# Side-chain changes in an antibody against a LytTR-type domain

A surface that mixes charged groups, hydrophobic side chains and exposed backbone poses a chemical problem: a binder must cover the nonpolar patches while replacing the hydrogen bonds that polar groups made with water. Such a site, built from helices, a strand and loops, lay on an HTH LytTR-type domain-containing protein from Spirosomataceae.

Target sequence: MKTTPNFSKLHVPVKIGSRMKVFPNQILMLKADQNYTHVFLKNGSKILSSTTMGTIEKRLEGNDFFRVNRSTVINTRHIIKTGTKNLEIQTTKTDKPVLVKISRRRTKPFLAFTNLNN

Starting antibody Fv: VH: QVQLVQSGAEVKETGESLNISCKVSGNSLTAQRISWVRQMPGNGLEWMGRIFLYYMFTNYRPSFQGHVTISADKSTSTAYLQWRSLKASDTAMYYCARNVYILNSDGHLTTILDIWGQGTMVTVSS VL: EIVMTQSPLTLPVTPGAPASISCRSSQSLLLYDDGNGLDWYLQKPGQSPQLLIYLGKNRASGVPDRFSGSGSGTDFTLKISRVEAEDVGVYYCMQNFFGYDFGQGTRLEIK

Backbone model:
């Protein structure tokens, strides 16, 4: 007996605030700021949302986002370098990469999620 | 070595149900994401959807959502593509393929379809 | 949904000659610098597709260096510097920038 998995549609915008939706591929990462969330977009914009990071993260399930620590969720499609305990995320063509730390408890889950060690 | 082995060809009639399979053989830990791709006769390739075994979560191309069901059985390392009611327009070759992350020499990450099953021909007559 | 348009749809080539296949996207596929969410696949007769090029220009493991990818944004090219008999098949570009969309394919034939 097999179970039908949860699903989402690609190409569907995700609510990141009360009146704001974005396509998941436009999101680089989320950063928690107390009960607020900084939403970093591919075009260089940053949006401060009153919606918590955990709520937005839930809405992004199935879209290759991964929480690397207590305060940061990244879009794994925008990683440009992987290190032992950190990642580099490219924000714009000319900006310096953003260094993001993977917490110790998230390291094994990250490798399983990406399967990069294979 | 990982291989994706699909179930055999099917000849069906309009309105019948169908379940075709894609079994991961070899090291199944390397096959966390399985896509389904349709190739209609005389036409090109069309991505249908993907199952993400890590979360047991499926992504569909919107045109296929509700028409097909993508599922898996983790205990047998098998992905499935299912129809409740076949249409003549479902006549096609169906491939499964493994999605994997890959890094280029500059360290940029992407996903690719690196290993493909042999295909399952489905013929639906009216 | 991103429309991927290939040309030519059929490409007859003399053995040993170069070949060039064009792929145009309805939206920019640029990710960073010169990295693009654009892949190339080959489906040889009677076979499943196989990856040739990823991120616009990176050759997949085992792909001969006579294959090269170029272009950026909306216009991409796959080149074969010297076509061999084993290169016969249908070539597909695929965008993975926003979902997954294939081009119509280019059938490469030996004259």
């Amino acid at each position: 007996m097999k179970t039908t998995p949860n699903f989402s549609k690609l190409h569907v915008p995700v609510k990141i605030g009360s009146r704001m939706k974005v396509f998941p591929n436009q999101i680089l990462m989320l950063k928690a700021d107390q009960n607020y969330t900084h939403v970093f977009l591919k075009n260089g914009s940053k949006i401060l949302s009153s919606t918590t990071m955990g709520t937005i993260e839930k809405r992004l399930e199935g879209n290759d986002f991964f929480r690397v620590n207590r305060s940061t969720v990244i879009n794994t499609r925008h990683i440009i370098k992987t290190g032992t305990k950190n990642l580099e995320i490219q924000t714009t063509k000319t900006d310096k990469p953003v260094l993001v730390k993977i917490s110790r408890r998230r390291t094994k889950p990250f490798l399983a999620f990406t399967n990069l060690n294979n | 070595q990982v291989q994706l082995v699909q179930s055999g060809a099917e000849v069906k009639e309009t309105g019948e149900s169908l379940n075709i399979s894609c079994k991961v053989s070899g090291n199944s830990l390397t096959a966390q994401r399985i896509s389904w791709v349709r190739q209609m006769p005389g036409n090109g390739l069309e991505w249908m959807g993907r199952i993400f075994l890590y979360y047991m979560f499926t992504n569909y191309r919107p045109s296929f959502q509700g028409h097909v069901t993508i599922s898996a059985d983790k205990s047998t390392s098998t992905a499935y593509l299912q129809w409740r009611s076949l249409k003549a327009s479902d006549t096609a070759m169906y491939y499964c393929a493994r999605n994997v992350y890959i890094l280029n020499s500059d360290g940029h990450l992407t996903t690719i379809l690196d290993i493909w099953g042999q295909g399952t021909m489905v013929t639906v007559s009216s | 949904e991103i429309v991927m348009t290939q040309s030519p749809l059929t490409l007859p080539v003399t053995p040993g000659a170069p070949a060039s296949i064009s792929c145009r996207s309805s939206q920019s596929l640029l990710l960073y610098d010169d990295g693009n969410g654009l892949d190339w696949y080959l489906q040889k007769p009677g076979q499943s597709p196989q990856l040739l090029i990823y991120l616009g220009k990176n050759r997949a493991s085992g792909v001969p260096d006579r294959f090269s990818g170029s272009g950026s944004g909306t216009d991409f090219t796959l080149k074969i510097s010297r076509v061999e008999a084993e290169d016969v098949g249908v070539y597909y570009c695929m965008q993975n920038f926003f979902g997954y969309d294939f081009g119509q394919g280019t059938r490469l034939e030996i004259k």

All structures and outcomes were computed, so each gain or loss in binding was a prediction rather than a measurement. Antibody residues are marked heavy or light, and unmarked residues belong to the target. Numbering is sequential along each chain. Each mutant was made from the reference, the best design so far, and compared with it.

1. Heavy Thr30Tyr and Phe57Leu were combined. The threonine had rested against Asn118, and the phenylalanine against Asn6, Phe7, Ser8, Glu61 and Gly62. Predicted binding was reduced, and the starting design remained the reference. The mutant could not be placed reliably on the target, so its contacts offered no explanation.

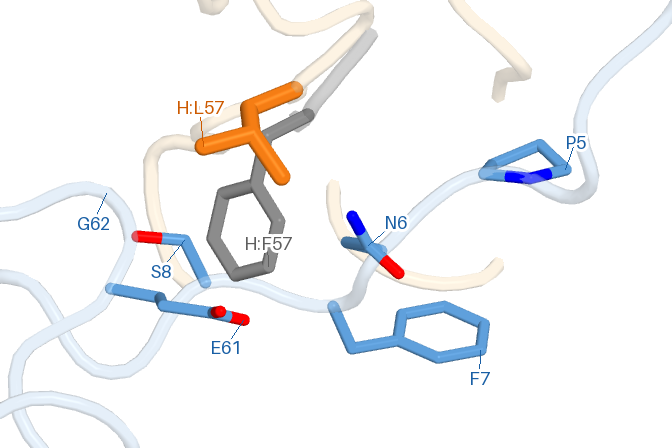
Heavy Phe57Leu is shown near Asn6, Phe7 and Glu61, with the old side chain gray, the new one orange and target residues blue. Only one of the repeated predictions is pictured each time, with dashes for its possible hydrogen bonds; the discussion ignores those that don't recur across predictions.

2. Heavy Thr58Ala shortened a CDR-H2 residue whose backbone had hydrogen-bonded to those of Asn6 and Ser8. Predicted binding improved, and this mutant became the reference. Alanine only grazed that loop, but heavy Tyr55 gained contact with Glu61, and heavy Leu103 and Gly107 with Thr82, the glycine through a backbone hydrogen bond. The smaller side chain may have let the antibody settle better elsewhere.

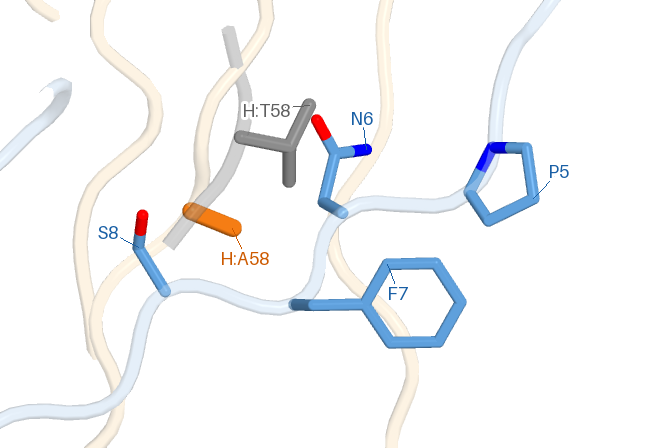
Heavy Thr58Ala is shown beside the target segment from Pro5 to Ser8.

3. Heavy Arg98Phe and Tyr101Asp both lay in CDR-H3. The arginine had no persistent target contact, whereas the tyrosine had hydrogen-bonded to Thr76 and packed against Thr76, Thr114 and Leu116. The modelled interaction became much weaker, and the pair was discarded. No dependable pose emerged. Replacing a packed ring with a carboxylate was plausibly costly, although losing the arginine could also have disturbed the loop.

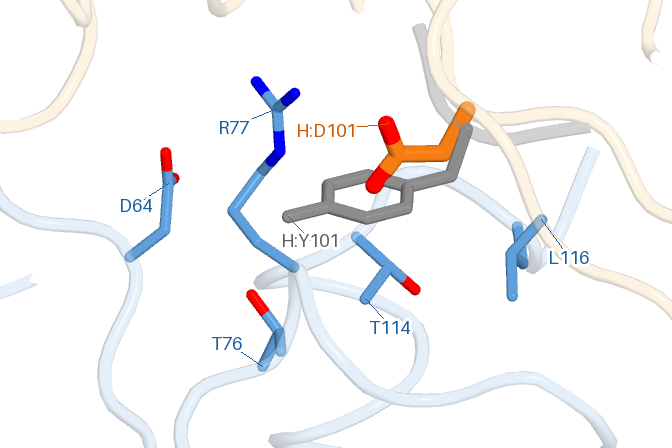
Heavy Tyr101Asp is overlaid on the earlier pose near Thr76, Thr114 and Leu116.

4. Heavy Ala31Tyr enlarged a residue that had just reached Asn115, while heavy Phe57Lys replaced a ring lying against Ser8, Glu61 and Gly62. Predicted binding was much stronger, and both changes entered the reference. Heavy Tyr31 packed against helical Ala112 and Phe113 and hydrogen-bonded through its backbone to Asn115, which heavy Leu29 and Arg33 now also engaged. The lysine retained only Gly62. A fuller CDR-H1 grip probably helped, though neither change was tested alone.

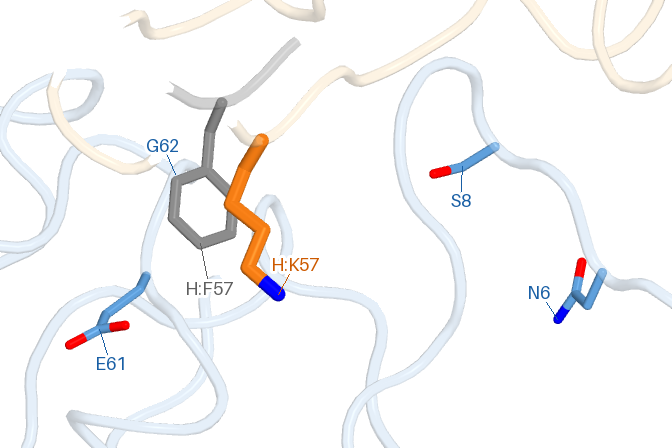
Heavy Phe57Lys is shown with Asn6, Ser8, Glu61 and Gly62.

5. Heavy Lys57His exchanged the flexible cation beside Gly62 for a small aromatic ring. Predicted binding was sharply reduced, so lysine stayed. In a shifted pose, histidine contacted Asn6, Phe7 and Glu61 and hydrogen-bonded to Ser8, while heavy Leu29, Tyr31 and Arg33 lost their interactions with Asn115. The local gains apparently did not repay the distant losses.

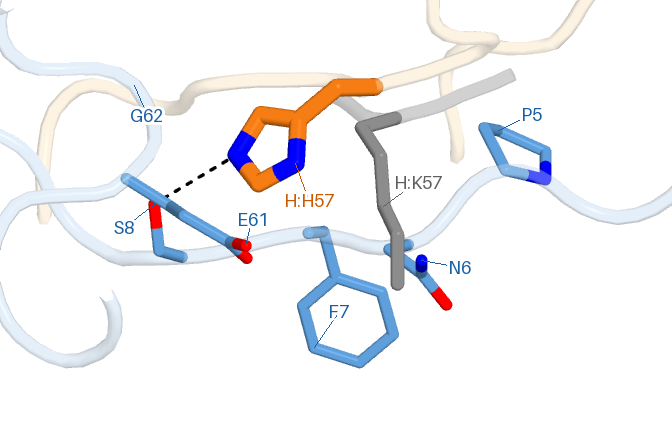
Heavy Lys57His appears near Asn6, Phe7 and Ser8, with the earlier binder overlaid on the new pose.

6. Heavy Lys57His, Val100Thr and Asp106Glu were combined with light Phe98Asp. The original residues had touched Gly62, Asn115, Lys81 (faintly) and Lys42, respectively. The modelled interaction grew stronger, and all four changes were carried forward. Light Asp98 formed a salt bridge with Lys42 and a hydrogen bond with Asn25, and heavy Thr100 hydrogen-bonded to Asn115. Heavy Glu106 still only brushed Lys81, and this time histidine stayed against Gly62 without a pose shift. Better polar pairing was a plausible cause, but no single change could be credited.

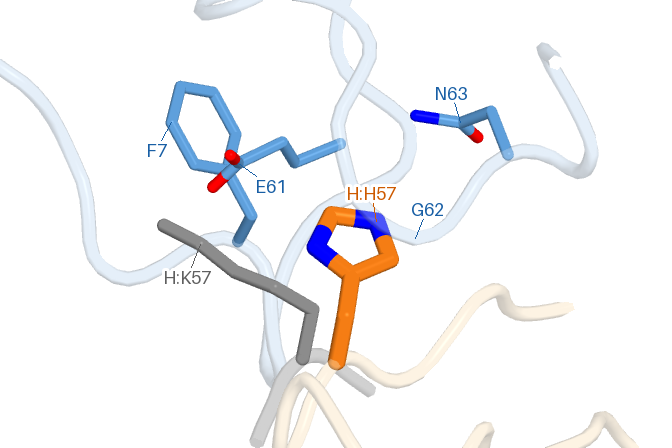
Heavy Lys57His is shown with Phe7, Glu61, Gly62 and Asn63.

7. Light Leu31Gln put an amide where leucine had packed against Ile80. Predicted binding was much weaker, and leucine was retained. Glutamine still reached Ile80, but heavy Leu29 lost Asn115. A polar group was probably a poor partner for isoleucine, which offered no side-chain hydrogen bond in exchange for displaced water.

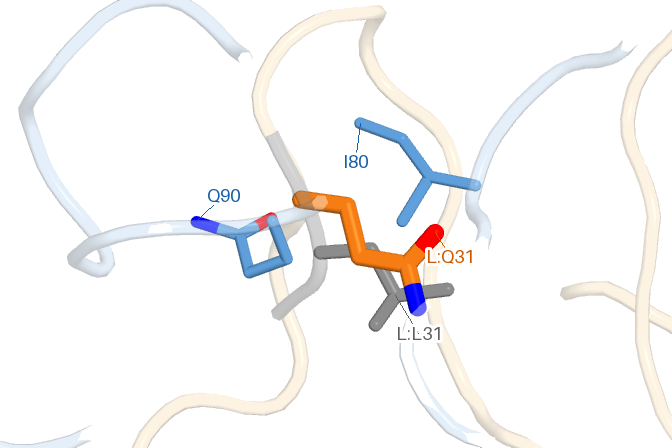
Light Leu31Gln is shown beside Ile80 and Gln90.

8. Heavy Tyr101Gly removed the side chain engaging Thr76 and Thr114, and light Phe97Leu altered a marginal contact with Gln90. Predicted binding was greatly reduced, and neither was kept. Glycine made a backbone hydrogen bond with Thr114, while leucine skimmed Asn25, Lys42 and Arg77. The antibody shifted, and heavy Tyr31 lost its hold on Phe113 and Asn115. The missing tyrosine may have been needed to maintain the orientation.

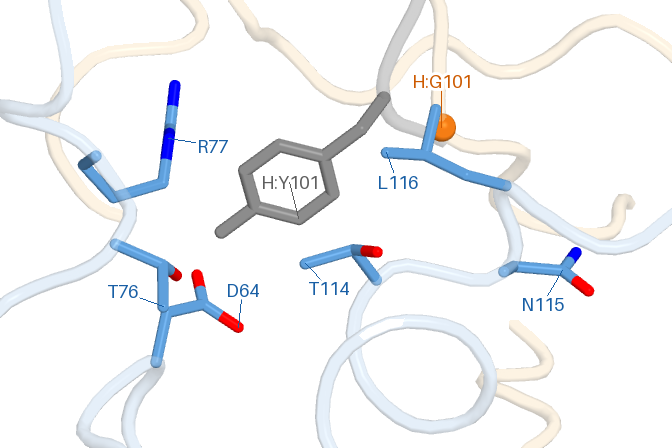
Heavy Tyr101Gly is shown among Asp64, Thr76, Thr114 and Asn115.

9. Heavy Leu29Pro and His108Phe replaced residues lying against Asn115 and Lys81, respectively. The modelled interaction weakened, leaving the reference in place. Both new residues kept those partners, so the contacts did not explain the loss.

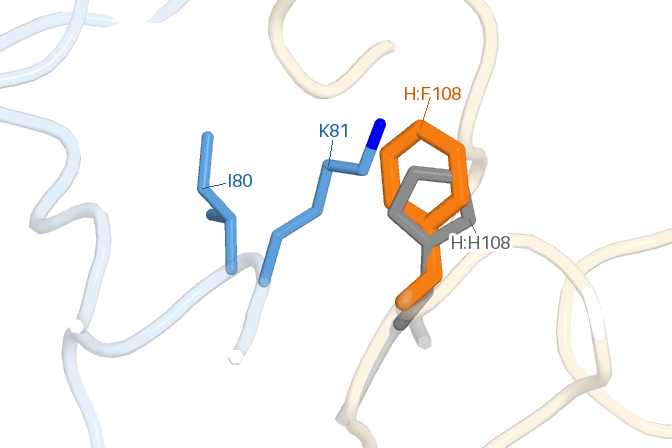
Heavy His108Phe is shown beside Ile80 and Lys81.

10. Heavy Tyr55Trp and Ala58Gly accompanied light Leu30Val and Tyr32Trp. Heavy Tyr55 had covered Glu61 and Gly62, heavy Ala58 had met Ser8, and light Tyr32 had met Ile80; light Leu30 lacked a regular partner. Predicted binding was far weaker, and the set was dropped. The pose shifted, with heavy Trp55 on Phe113 and heavy Gly58 pairing with the backbone of Asn6 and Ser8. The two light positions behaved as before. Heavy Tyr31 lost Phe113 and Asn115, suggesting that the remodelled CDR-H2 had displaced CDR-H1.

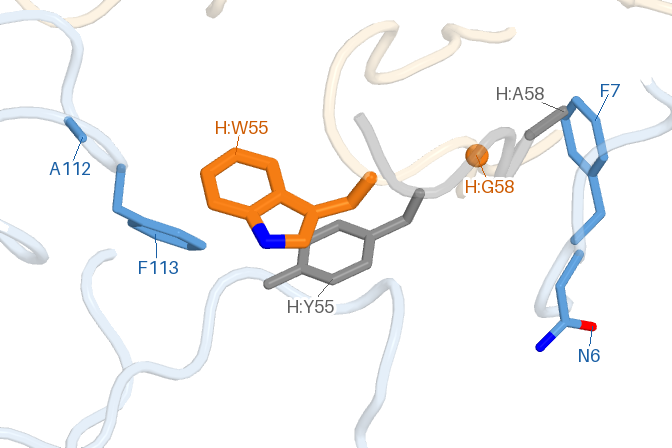
Heavy Tyr55Trp and Ala58Gly appear near Asn6 and Phe113, with the earlier binder overlaid on the new pose.

11. Heavy His108Phe was made alone, at the position facing Lys81. Predicted binding was reduced, and histidine stayed. Phenylalanine preserved the local packing, although heavy Leu29 lost Asn115. Histidine's smaller, more polar ring may have suited the surroundings of the lysine better, which could also account for mutant 9.

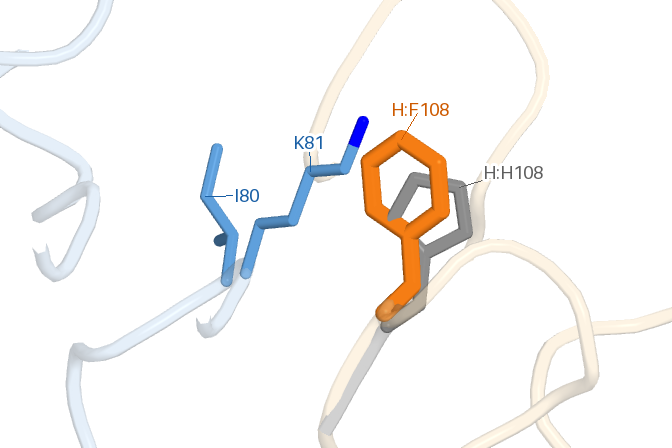
Heavy His108Phe is drawn with Ile80 and Lys81.

12. Heavy Tyr31Leu, Arg33Lys, Phe52Tyr and His57Leu were made together. The original tyrosine had engaged Ala112, Phe113 and Asn115, and the arginine Asp64 and the Phe113 backbone. The phenylalanine had touched Gly62 and Phe113, and the histidine Gly62. The modelled interaction got much weaker, and the reference stood. In a shifted pose, heavy Leu31 had no lasting contact and heavy Lys33 kept only the Asp64 salt bridge. Heavy Tyr52 hydrogen-bonded to Gly62 and Asp64, while heavy Leu57 lay along Asn6 to Ser8 and Glu61. Releasing the helix around Phe113 probably outweighed these additions.

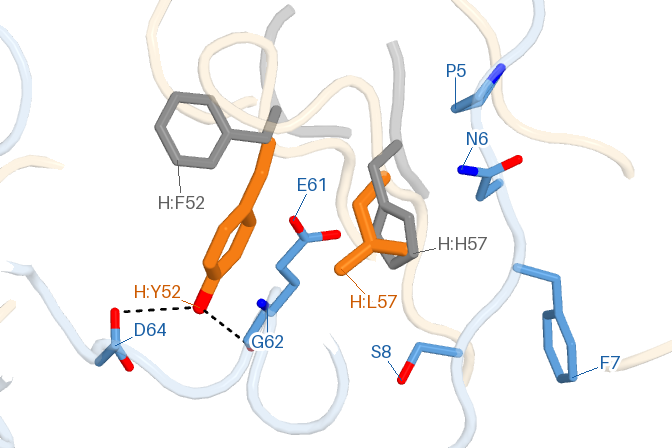
Heavy His57Leu and Phe52Tyr appear near Phe7, Gly62 and Asp64, with the earlier binder overlaid on the new pose.

13. Heavy Thr100Ser and Thr111Ala, with light Tyr32Phe and Asp98Ser, trimmed residues contacting Asn115, Arg77, Ile80 and the Asn25/Lys42 pair, respectively. Predicted binding was weaker, and none was adopted. Packing against Arg77 and Ile80 survived, as did the Asn25 hydrogen bond. However, heavy Ser100 lacked the bond to Asn115, light Ser98 could not form a salt bridge, and light Tyr100 lost its bond to Arg77. These polar losses may have added up.

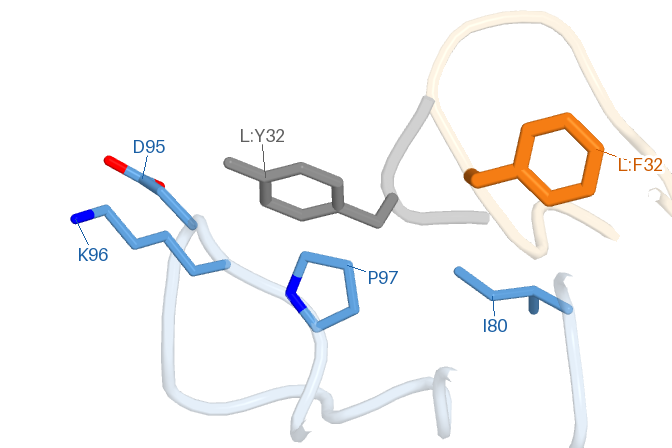
Light Tyr32Phe is shown with Ile80, Asp95, Lys96 and Pro97.

14. Light Phe97Asn replaced a ring that had scarcely reached Gln90. Predicted binding was essentially unchanged, and the reference was kept. Asparagine only brushed Lys42, consistent with a peripheral position. The heavy Thr100 hydrogen bond and light Asp98 salt bridge disappeared while heavy Tyr101 gained Leu116, suggesting that neither polar contact was indispensable.

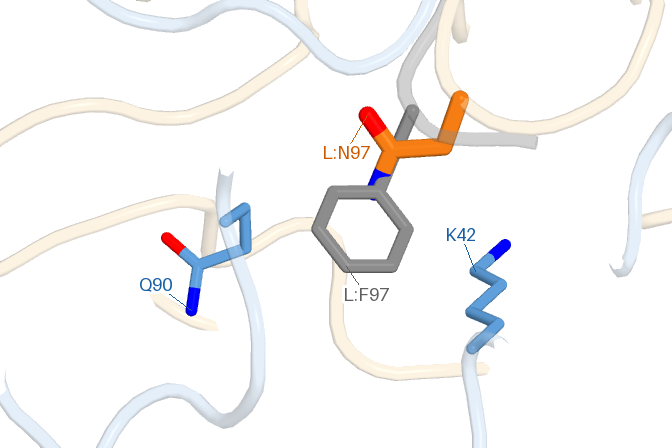
Light Phe97Asn is shown with Lys42 and Gln90.

15. Heavy Tyr31Trp, Tyr101Leu and Thr111Phe were joined by light Leu31Met. Heavy Tyr31 had engaged Ala112, Phe113 and Asn115, and heavy Tyr101 had held Thr76 and Thr114; the threonine had touched Arg77, and the leucine Ile80. Predicted binding was greatly reduced, and the mutant was set aside. With no trustworthy pose, the loss could not be traced to any one change.

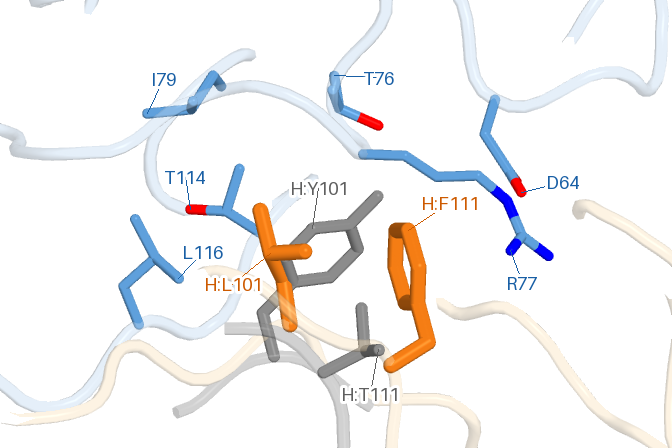
Heavy Tyr101Leu and Thr111Phe are shown near Thr76, Arg77 and Thr114.

The best design overall was mutant 6, carrying heavy Ala31Tyr, Phe57His, Thr58Ala, Val100Thr and Asp106Glu, with light Phe98Asp. Its interface was modelled with confidence, and its predicted binding was much stronger than that of the starting antibody.

Final sequence: VH: QVQLVQSGAEVKETGESLNISCKVSGNSLTYQRISWVRQMPGNGLEWMGRIFLYYMHANYRPSFQGHVTISADKSTSTAYLQWRSLKASDTAMYYCARNTYILNSEGHLTTILDIWGQGTMVTVSS VL: EIVMTQSPLTLPVTPGAPASISCRSSQSLLLYDDGNGLDWYLQKPGQSPQLLIYLGKNRASGVPDRFSGSGSGTDFTLKISRVEAEDVGVYYCMQNFDGYDFGQGTRLEIK

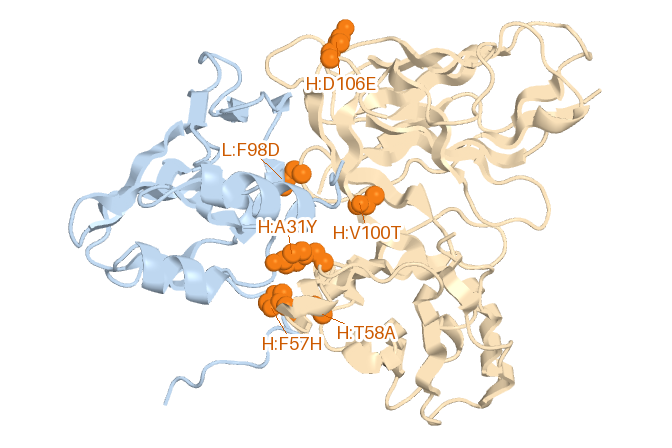
The final complex is shown with the target pale blue, the antibody pale orange and the changed side chains as orange spheres.

The predictions favored tyrosine at heavy 31, against Ala112 and Phe113, and at heavy 101, where it combined packing with a hydrogen bond to Thr76, although both were judged only in combined mutants. Single changes supported alanine over threonine at heavy 58, a nonpolar leucine at light 31 against Ile80, and histidine over phenylalanine at heavy 108. The final model also paired heavy Arg33 and Arg50 with Asp64, and the CDR-H3 backbone with Ile80 and Thr82. A hydroxyl at heavy 100 and a carboxylate at light 98 suited their polar neighbors without appearing essential. Light 97 tolerated asparagine, whereas the effect of histidine at heavy 57 depended on the accompanying changes. The predictions disfavored stripping away the two tyrosines, placing an amide at light 31, and gaining contacts along Pro5 to Ser8 at the expense of the CDR-H1 grip around Phe113 and Asn115.